Mutating a minibinder against a heavy-metal-associated domain

The target is a heavy-metal-associated domain-containing protein from Bacillaceae, possibly just one domain of the full protein. Its binding site combines a helix bearing both polar and hydrophobic side chains with a neighboring stretch made mostly of loop.

Target sequence: MSELSLHVKGMKCEECVQTVETALSQVAGIERALADYKSGFVKIEYNGYNLNENEIVNTIVQTGYIVSTEGINYS

The starting minibinder, 77 residues long: SRIRRITFGLLDLMENTIIELRAVIAAGRSGAARRRIRQLRKIIATAIENLRITIAALSGKDRRDAQNRFDSLKAQL

This is the structural model for those sequences.
């Protein structure tokens, strides 16, 4: 199980977080998405090598938020 | 590079969103259509904001290519 961490600007409430988490949970390869509007971090747990980073970024943009590209980290 | 992949992926999103916007506008003026148009315009605006950031982080040919495509897509709005 691997983890991707993103910094996302513009999330300001629990509803914002739920919208992002719900949208990300529908992306192929994602096991779990956890967002924290206070820190702005979104943690994504995924399997192996089939994660589509562009789909993740596009999903967050489609929900109305800005992805900080300097904060994209794998672990 | 990661920033290159993200930038060109966002350009694809912007382009596909413009295509859908035009199709929804052409299809009619229902309440559902008006809501979808508003949603699609918001997605485009957000993509534009993200693209300004990611294009600025590119250099050389990649930056020029991305900027040119971005300008072309903006002209379609």
């Amino acid at each position: 199980m691997s983890e991707l961490s993103l910094h996302v600007k513009g999330m300001k409430c629990e509803e914002c977080v739920q919208t992002v988490e719900t949208a990300l949970s529908q992306v192929a390869g994602i096991e779990r998405a956890l967002a924290d509007y206070k820190s702005g971090f979104v943690k994504i747990e995924y399997n192996g090598y089939n994660l589509n980073e562009n789909e993740i970024v596009n999903t967050i943009v489609q929900t109305g938020y800005i992805v900080s590209t300097e904060g994209i980290n794998y672990s | 590079s990661r920033i290159r992949r993200i930038t060109f992926g966002l350009l694809d999103l912007m382009e596909n969103t413009i295509i859908e916007l035009r199709a929804v506008i052409a299809a009619g003026r229902s309440g559902a259509a008006r809501r979808r148009i508003r949603q699609l315009r918001k997605i485009i605006a957000t993509a534009i904001e993200n693209l300004r950031i990611t294009i600025a982080a590119l250099s050389g040919k990649d930056r020029r290519d991305a900027q040119n495509r971005f300008d072309s897509l903006k002209a379609q709005l």

All structures and binding changes here are computed predictions, not laboratory measurements. Every mutation is in the binder, and each mutant is built on and compared with the baseline, the best design so far.

What does R2E+L10Y+N50S do? In binder helix 1, Arg2 forms a salt bridge with target Glu53 and Leu10 rests on target Val57 and Val61. In helix 2, Asn50 hydrogen-bonds to the backbone of target Val67.

Prediction: The mutant is a far poorer predicted binder, with no reliable placement on the target. Repulsion between the new glutamate and target Glu53 may contribute, though the three mutations cannot be separated.

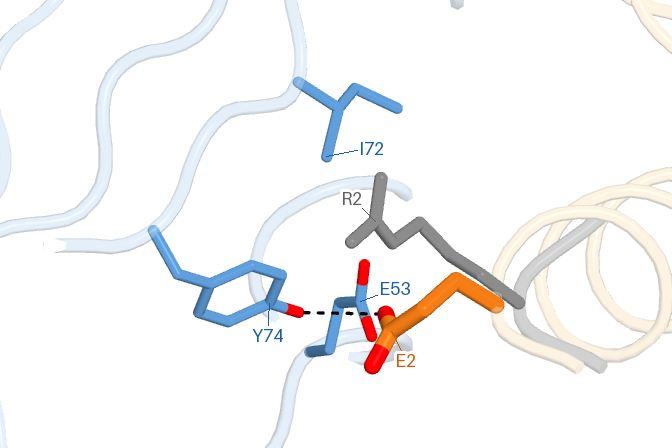
R2E beside target Glu53, Ile72 and Tyr74, with the old side chain gray, the new one orange and target residues blue. These views use one predicted model apiece and draw its polar contacts as dashes; the description keeps to bonds found in a majority of the models.

How about I6A+L13F? Both lie in helix 1, where Ile6 touches target Val57 and Thr69, and Leu13 sits against target Asn58, Val61 and Gln62.

Prediction: The pair is predicted to destabilize the complex greatly, leaving its geometry uncertain. Alanine may leave a gap, while phenylalanine may crowd the target helix.

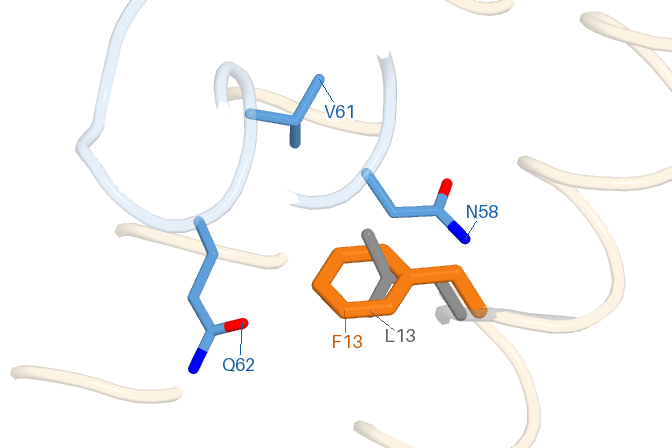
L13F with target Asn58, Val61 and Gln62.

What follows from L13P+A47E+N50S? Binder Leu13 lies on the target helix, Ala47 in helix 2 grazes target Val61, and Asn50 bonds to the target loop.

Prediction: This mutant is predicted to bind much more weakly and has no clear bound position. Proline tends to break helices, making it one plausible cause.

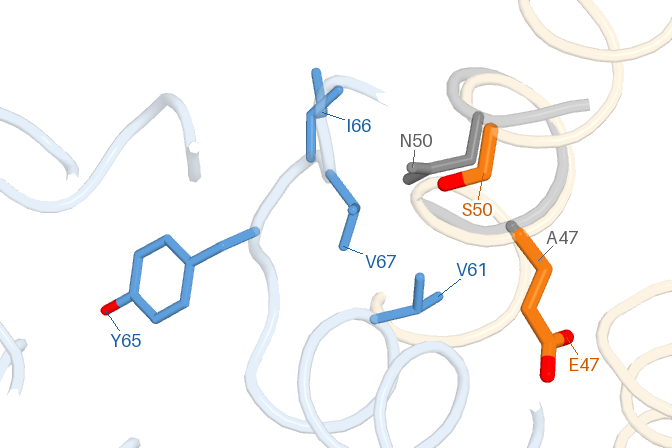
N50S and A47E overlaid on the baseline pose, near target Val61, Ile66 and Val67.

What about R2A+I43M+I53L? Besides its salt bridge, binder Arg2 hydrogen-bonds to the backbone of target Ile72. In helix 2, Ile43 meets target Gln62 and Ile53 brushes target Ile66.

Prediction: The combination is predicted to be very damaging. Its contacts are unresolved, but alanine cannot supply either of arginine's polar interactions, which may matter.

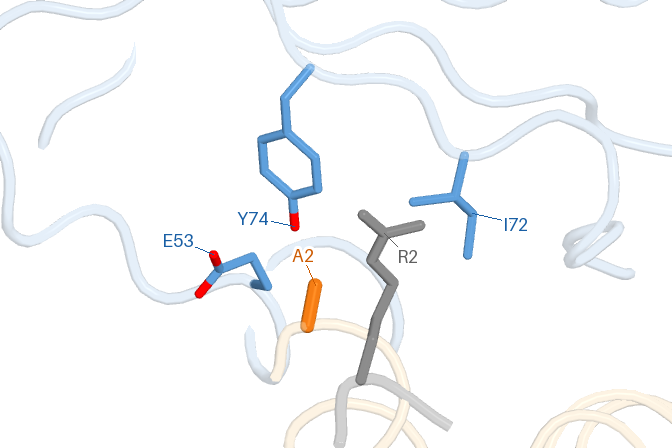
R2A with target Glu53, Ile72 and Tyr74.

How does R2K+R5M+L10F fare? Binder Arg2 and Arg5 both pair with target Glu53, while Leu10 covers target Val57 and Val61.

Prediction: It is a much poorer predicted binder, without a trustworthy bound structure. Losing a positive charge near the glutamate could hurt, as could forcing a ring against the valines.

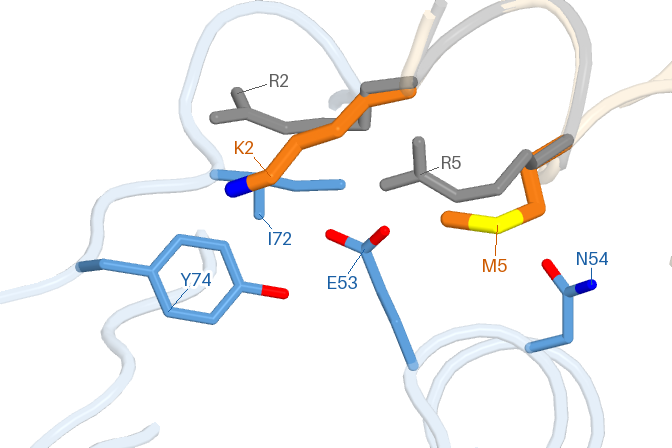
R2K and R5M overlaid on the baseline pose, near target Glu53, Asn54 and Ile72.

What happens with I6V+N50D? Binder Ile6 contacts target Val57 and Thr69, and Asn50 lies against target Val61 and Ile66 as it bonds to the loop backbone.

Prediction: These mutations are predicted to destabilize the complex severely, and no dependable arrangement emerges. Valine trims a carbon, and charged aspartate cannot donate a side-chain hydrogen bond as asparagine can. Either might loosen the fit.

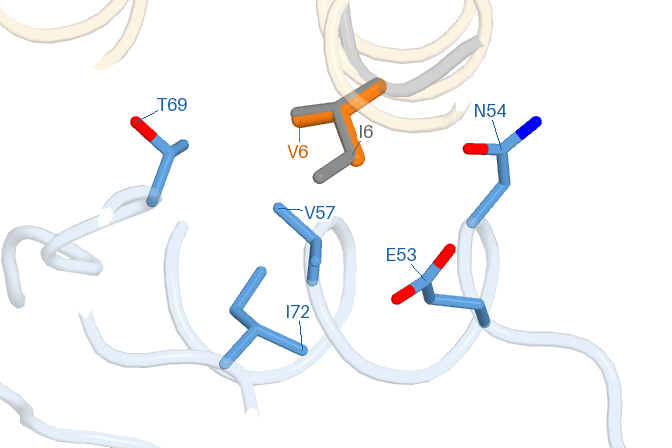
I6V overlaid on the baseline pose, near target Asn54, Val57 and Thr69.

And G9S+T46M? The backbone of binder Gly9 in helix 1 hydrogen-bonds to target Asn58, and Thr46 in helix 2 nestles against target Val61 and Gly64.

Prediction: The mutant is predicted to bind more weakly, though the drop is smaller than the earlier ones. Its placement is uncertain, but both side chains grow where room may be limited.

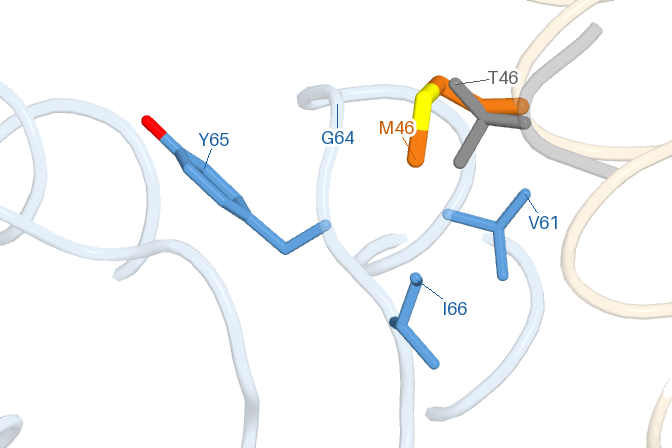
T46M with target Val61, Gly64, Tyr65 and Ile66.

What does R2K+T46I change? Binder Arg2 reaches target Glu53 and Ile72, while Thr46 sits where the target helix gives way to loop.

Prediction: The pair is predicted to be highly damaging, with no settled binding mode. Lysine keeps the charge, so arginine's shape, threonine's small polar side chain, or both may be important.

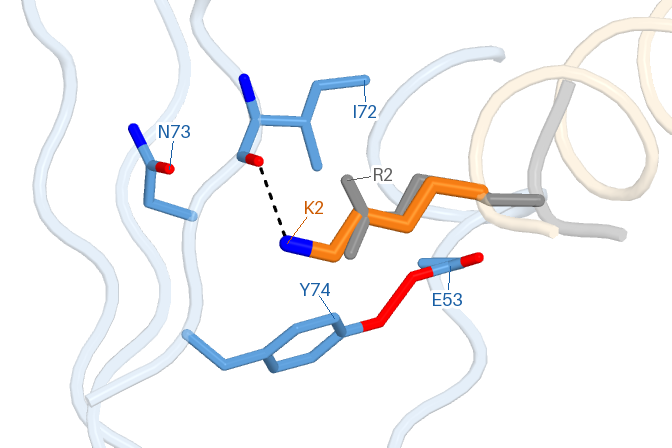
R2K with target Glu53, Ile72 and Tyr74.

Where does I3Y+R5K+N50W lead? Binder Ile3 touches target Thr69, Arg5 pairs with target Glu53, and Asn50 bonds to the backbone of target Val67.

Prediction: This is a far poorer predicted binder that cannot be placed with confidence. Tryptophan may be too bulky for the asparagine's spot, although the other mutations could share the blame.

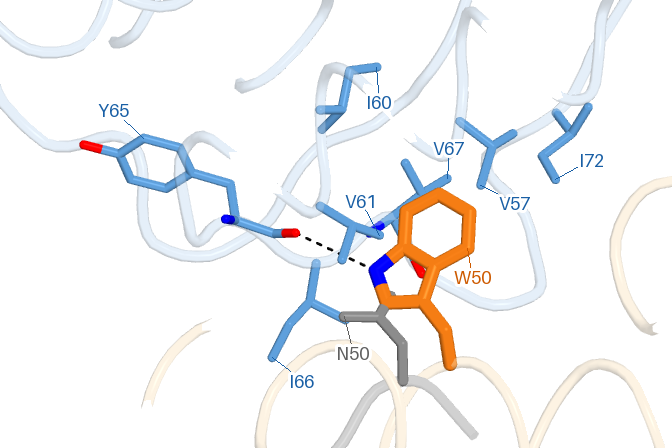
N50W with target Val61, Ile66 and Val67.

What comes of L13M+E49A? Binder Leu13 contacts target Asn58, Val61 and Gln62, and Glu49 in helix 2 leans on target Ile66.

Prediction: The mutant is predicted to bind much more tightly and becomes the baseline. Met13 keeps leucine's partners, Ala49 only skims target Ile66, and binder Arg2 loses its hydrogen bond to target Ile72. These contacts do not explain the gain. Removing a charge beside a hydrophobic residue might help, as might methionine's flexibility.

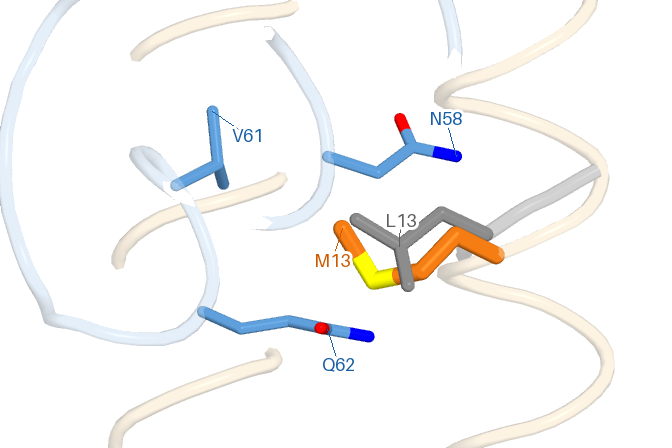
L13M with target Asn58, Val61 and Gln62.

How about I3H+I6S+G9Q? Binder Ile3 and Ile6 both touch target Thr69, Ile6 also meets target Val57, and Gly9 now lightly contacts target Asn54 and Asn58.

Prediction: The trio is predicted to destabilize the complex greatly, leaving the interface undefined. Polar replacements probably sacrifice hydrophobic packing, and glutamine may not fit where glycine does.

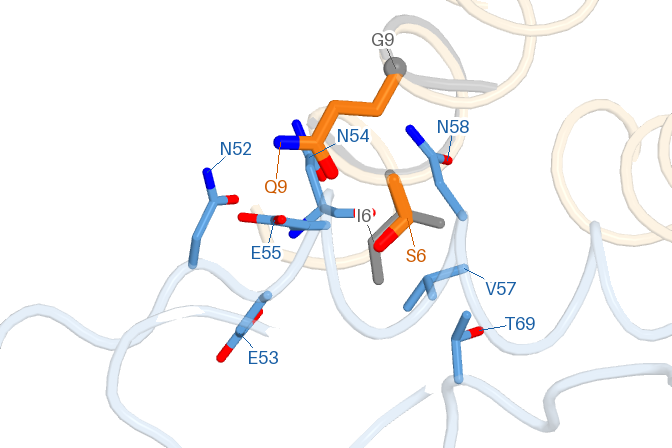
I6S and G9Q overlaid on the baseline pose, near target Asn54, Val57, Asn58 and Thr69.

What is the effect of R5E+I43Q? Binder Arg5 forms a salt bridge with target Glu53, and Ile43 rests on target Gln62.

Prediction: The mutant is predicted to bind far more weakly, with no reliable docking position. Turning attraction to the glutamate into repulsion is a likely contributor.

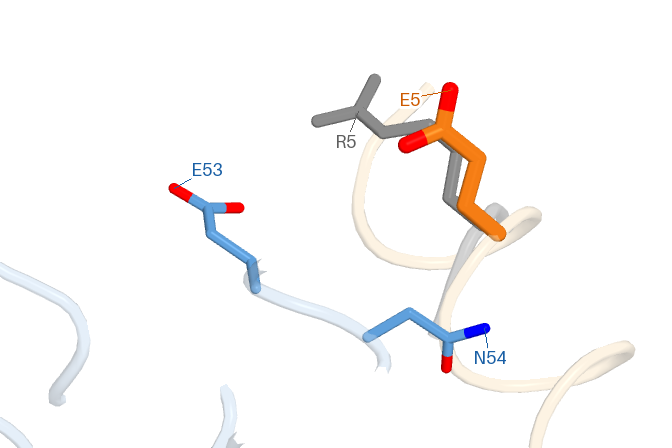
R5E with target Glu53 and Asn54.

What about R2M+M13I? Binder Arg2 still pairs with target Glu53 and touches target Ile72, while Met13 lies across the target helix.

Prediction: The pair is predicted to be severely damaging, and the bound structure is unclear. Methionine cannot form the salt bridge, and isoleucine's branch near the backbone may fit poorly at binder position 13.

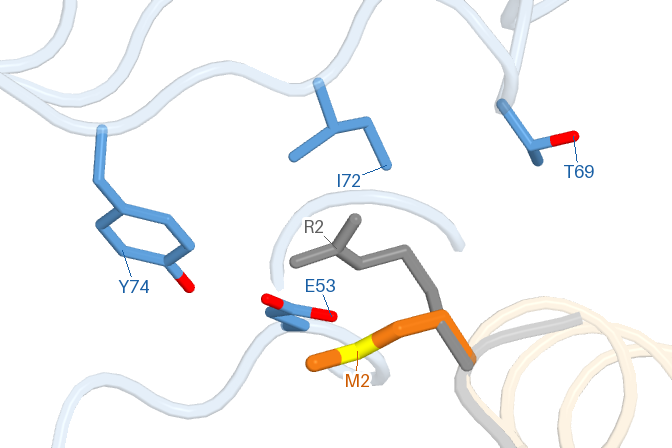
R2M overlaid on the baseline pose, near target Glu53, Ile72 and Tyr74.

How does M13L+T54W+K61R fare? Binder Met13 contacts target Asn58, Val61 and Gln62. Binder Thr54 in helix 2 just reaches target Thr69, and Lys61 in helix 3 has no lasting target contact.

Prediction: The combination is predicted to stabilize the complex greatly and becomes the baseline. Binder Trp54 spreads over target Val67, Ser68, Thr69 and Ile72 and hydrogen-bonds to the Val67 backbone. The restored Leu13 keeps the same partners, and Arg61 makes no consistent contact.

Elsewhere, the backbones of binder Ile6 and Gly9 gain hydrogen bonds to target Asn54 and Asn58, respectively. Binder Ala57 replaces Ile6 against target Thr69, and binder Ile53 loosens from target Ile66. Tryptophan is the likeliest source of the gain, since its broad ring can cover a loop while donating a hydrogen bond, but it is not tested alone.

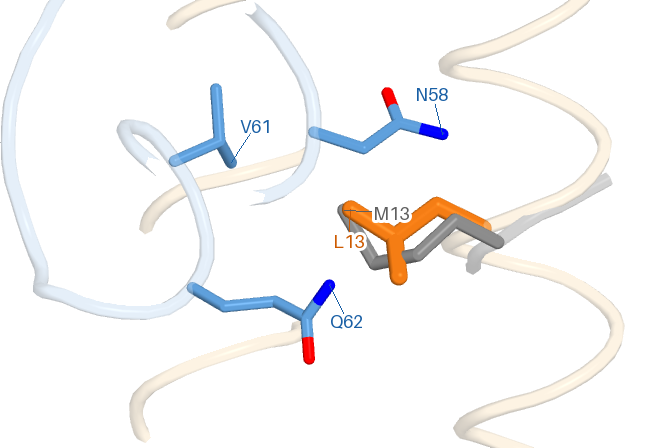
M13L with target Asn58, Val61 and Gln62.

What happens with R22K+R29G? Binder Arg22 is in helix 1 and Arg29 in a loop, neither in regular contact with the target.

Prediction: The pair is predicted to be tolerated, with about no change, and is not carried forward. Neither new residue engages the target, which probably explains the result.

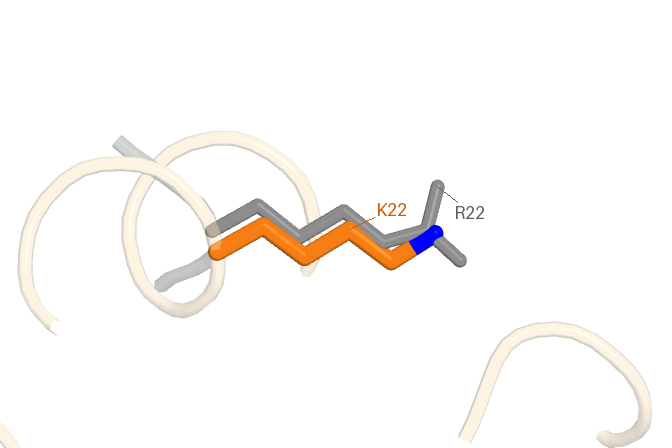
R22K, with no target residue close enough to draw.

What does R2E+T46D do? Binder Arg2 engages target Glu53 and Ile72, and Thr46 now touches target Val61, Gly64 and Tyr65.

Prediction: The mutant is a much poorer predicted binder. The salt bridge is gone, Glu2 only grazes target Glu53 and Tyr74, and Asp46 retains just target Gly64. Charge repulsion and lost packing may both contribute.

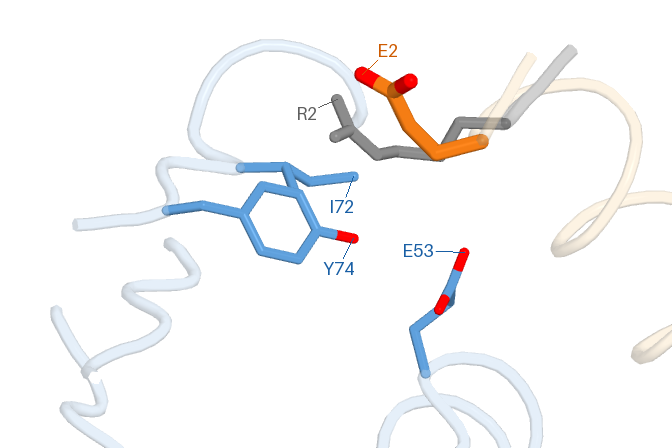
R2E with target Glu53, Ile72 and Tyr74.

How about L10H+I53T? Binder Leu10 rests on target Val61, and binder Ile53 brushes target Ile66 and Thr69.

Prediction: This mutant is predicted to bind far more weakly and lacks a dependable bound structure. More polar side chains probably suit the target's valine and isoleucine less well.

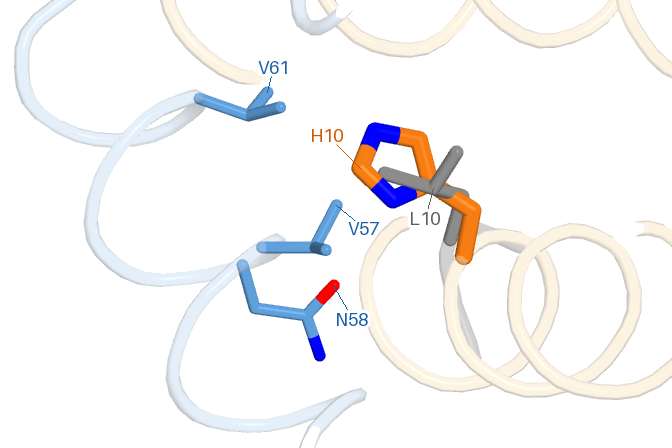
L10H with target Val57, Asn58 and Val61.

The best design overall carries E49A+T54W+K61R, with position 13 back at leucine. It is a far better predicted binder than the start, and its interface is modelled with confidence.

Final sequence: SRIRRITFGLLDLMENTIIELRAVIAAGRSGAARRRIRQLRKIIATAIANLRIWIAALSGRDRRDAQNRFDSLKAQL

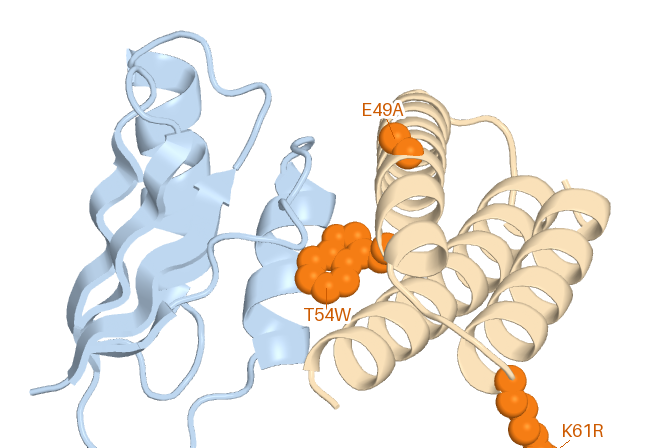
The final complex, with the target pale blue, the binder pale orange and side chains that differ from the start as orange spheres.

On binder helix 1, the predictions favor Arg2 and Arg5 facing target Glu53, aliphatic Ile6, Leu10 and Leu13 over the patch formed by target Val57 and Val61, and tiny Gly9 beside target Asn58. Methionine also appears acceptable at position 13. On helix 2, they favor Ile43 against target Gln62, compact Thr46, a small neutral residue at 49, and Asn50 and Trp54 hydrogen-bonding to the target's loop backbone, with the tryptophan ring covering that loop.

Because the mutations come in groups, each preference is an inference. With that caution, the predictions argue against acidic residues near target Glu53, polar or aromatic replacements for the aliphatic residues of helix 1, proline within that helix, extra bulk at binder positions 9 and 46, and replacing binder Arg2, Arg5 or Asn50, even with similar residues.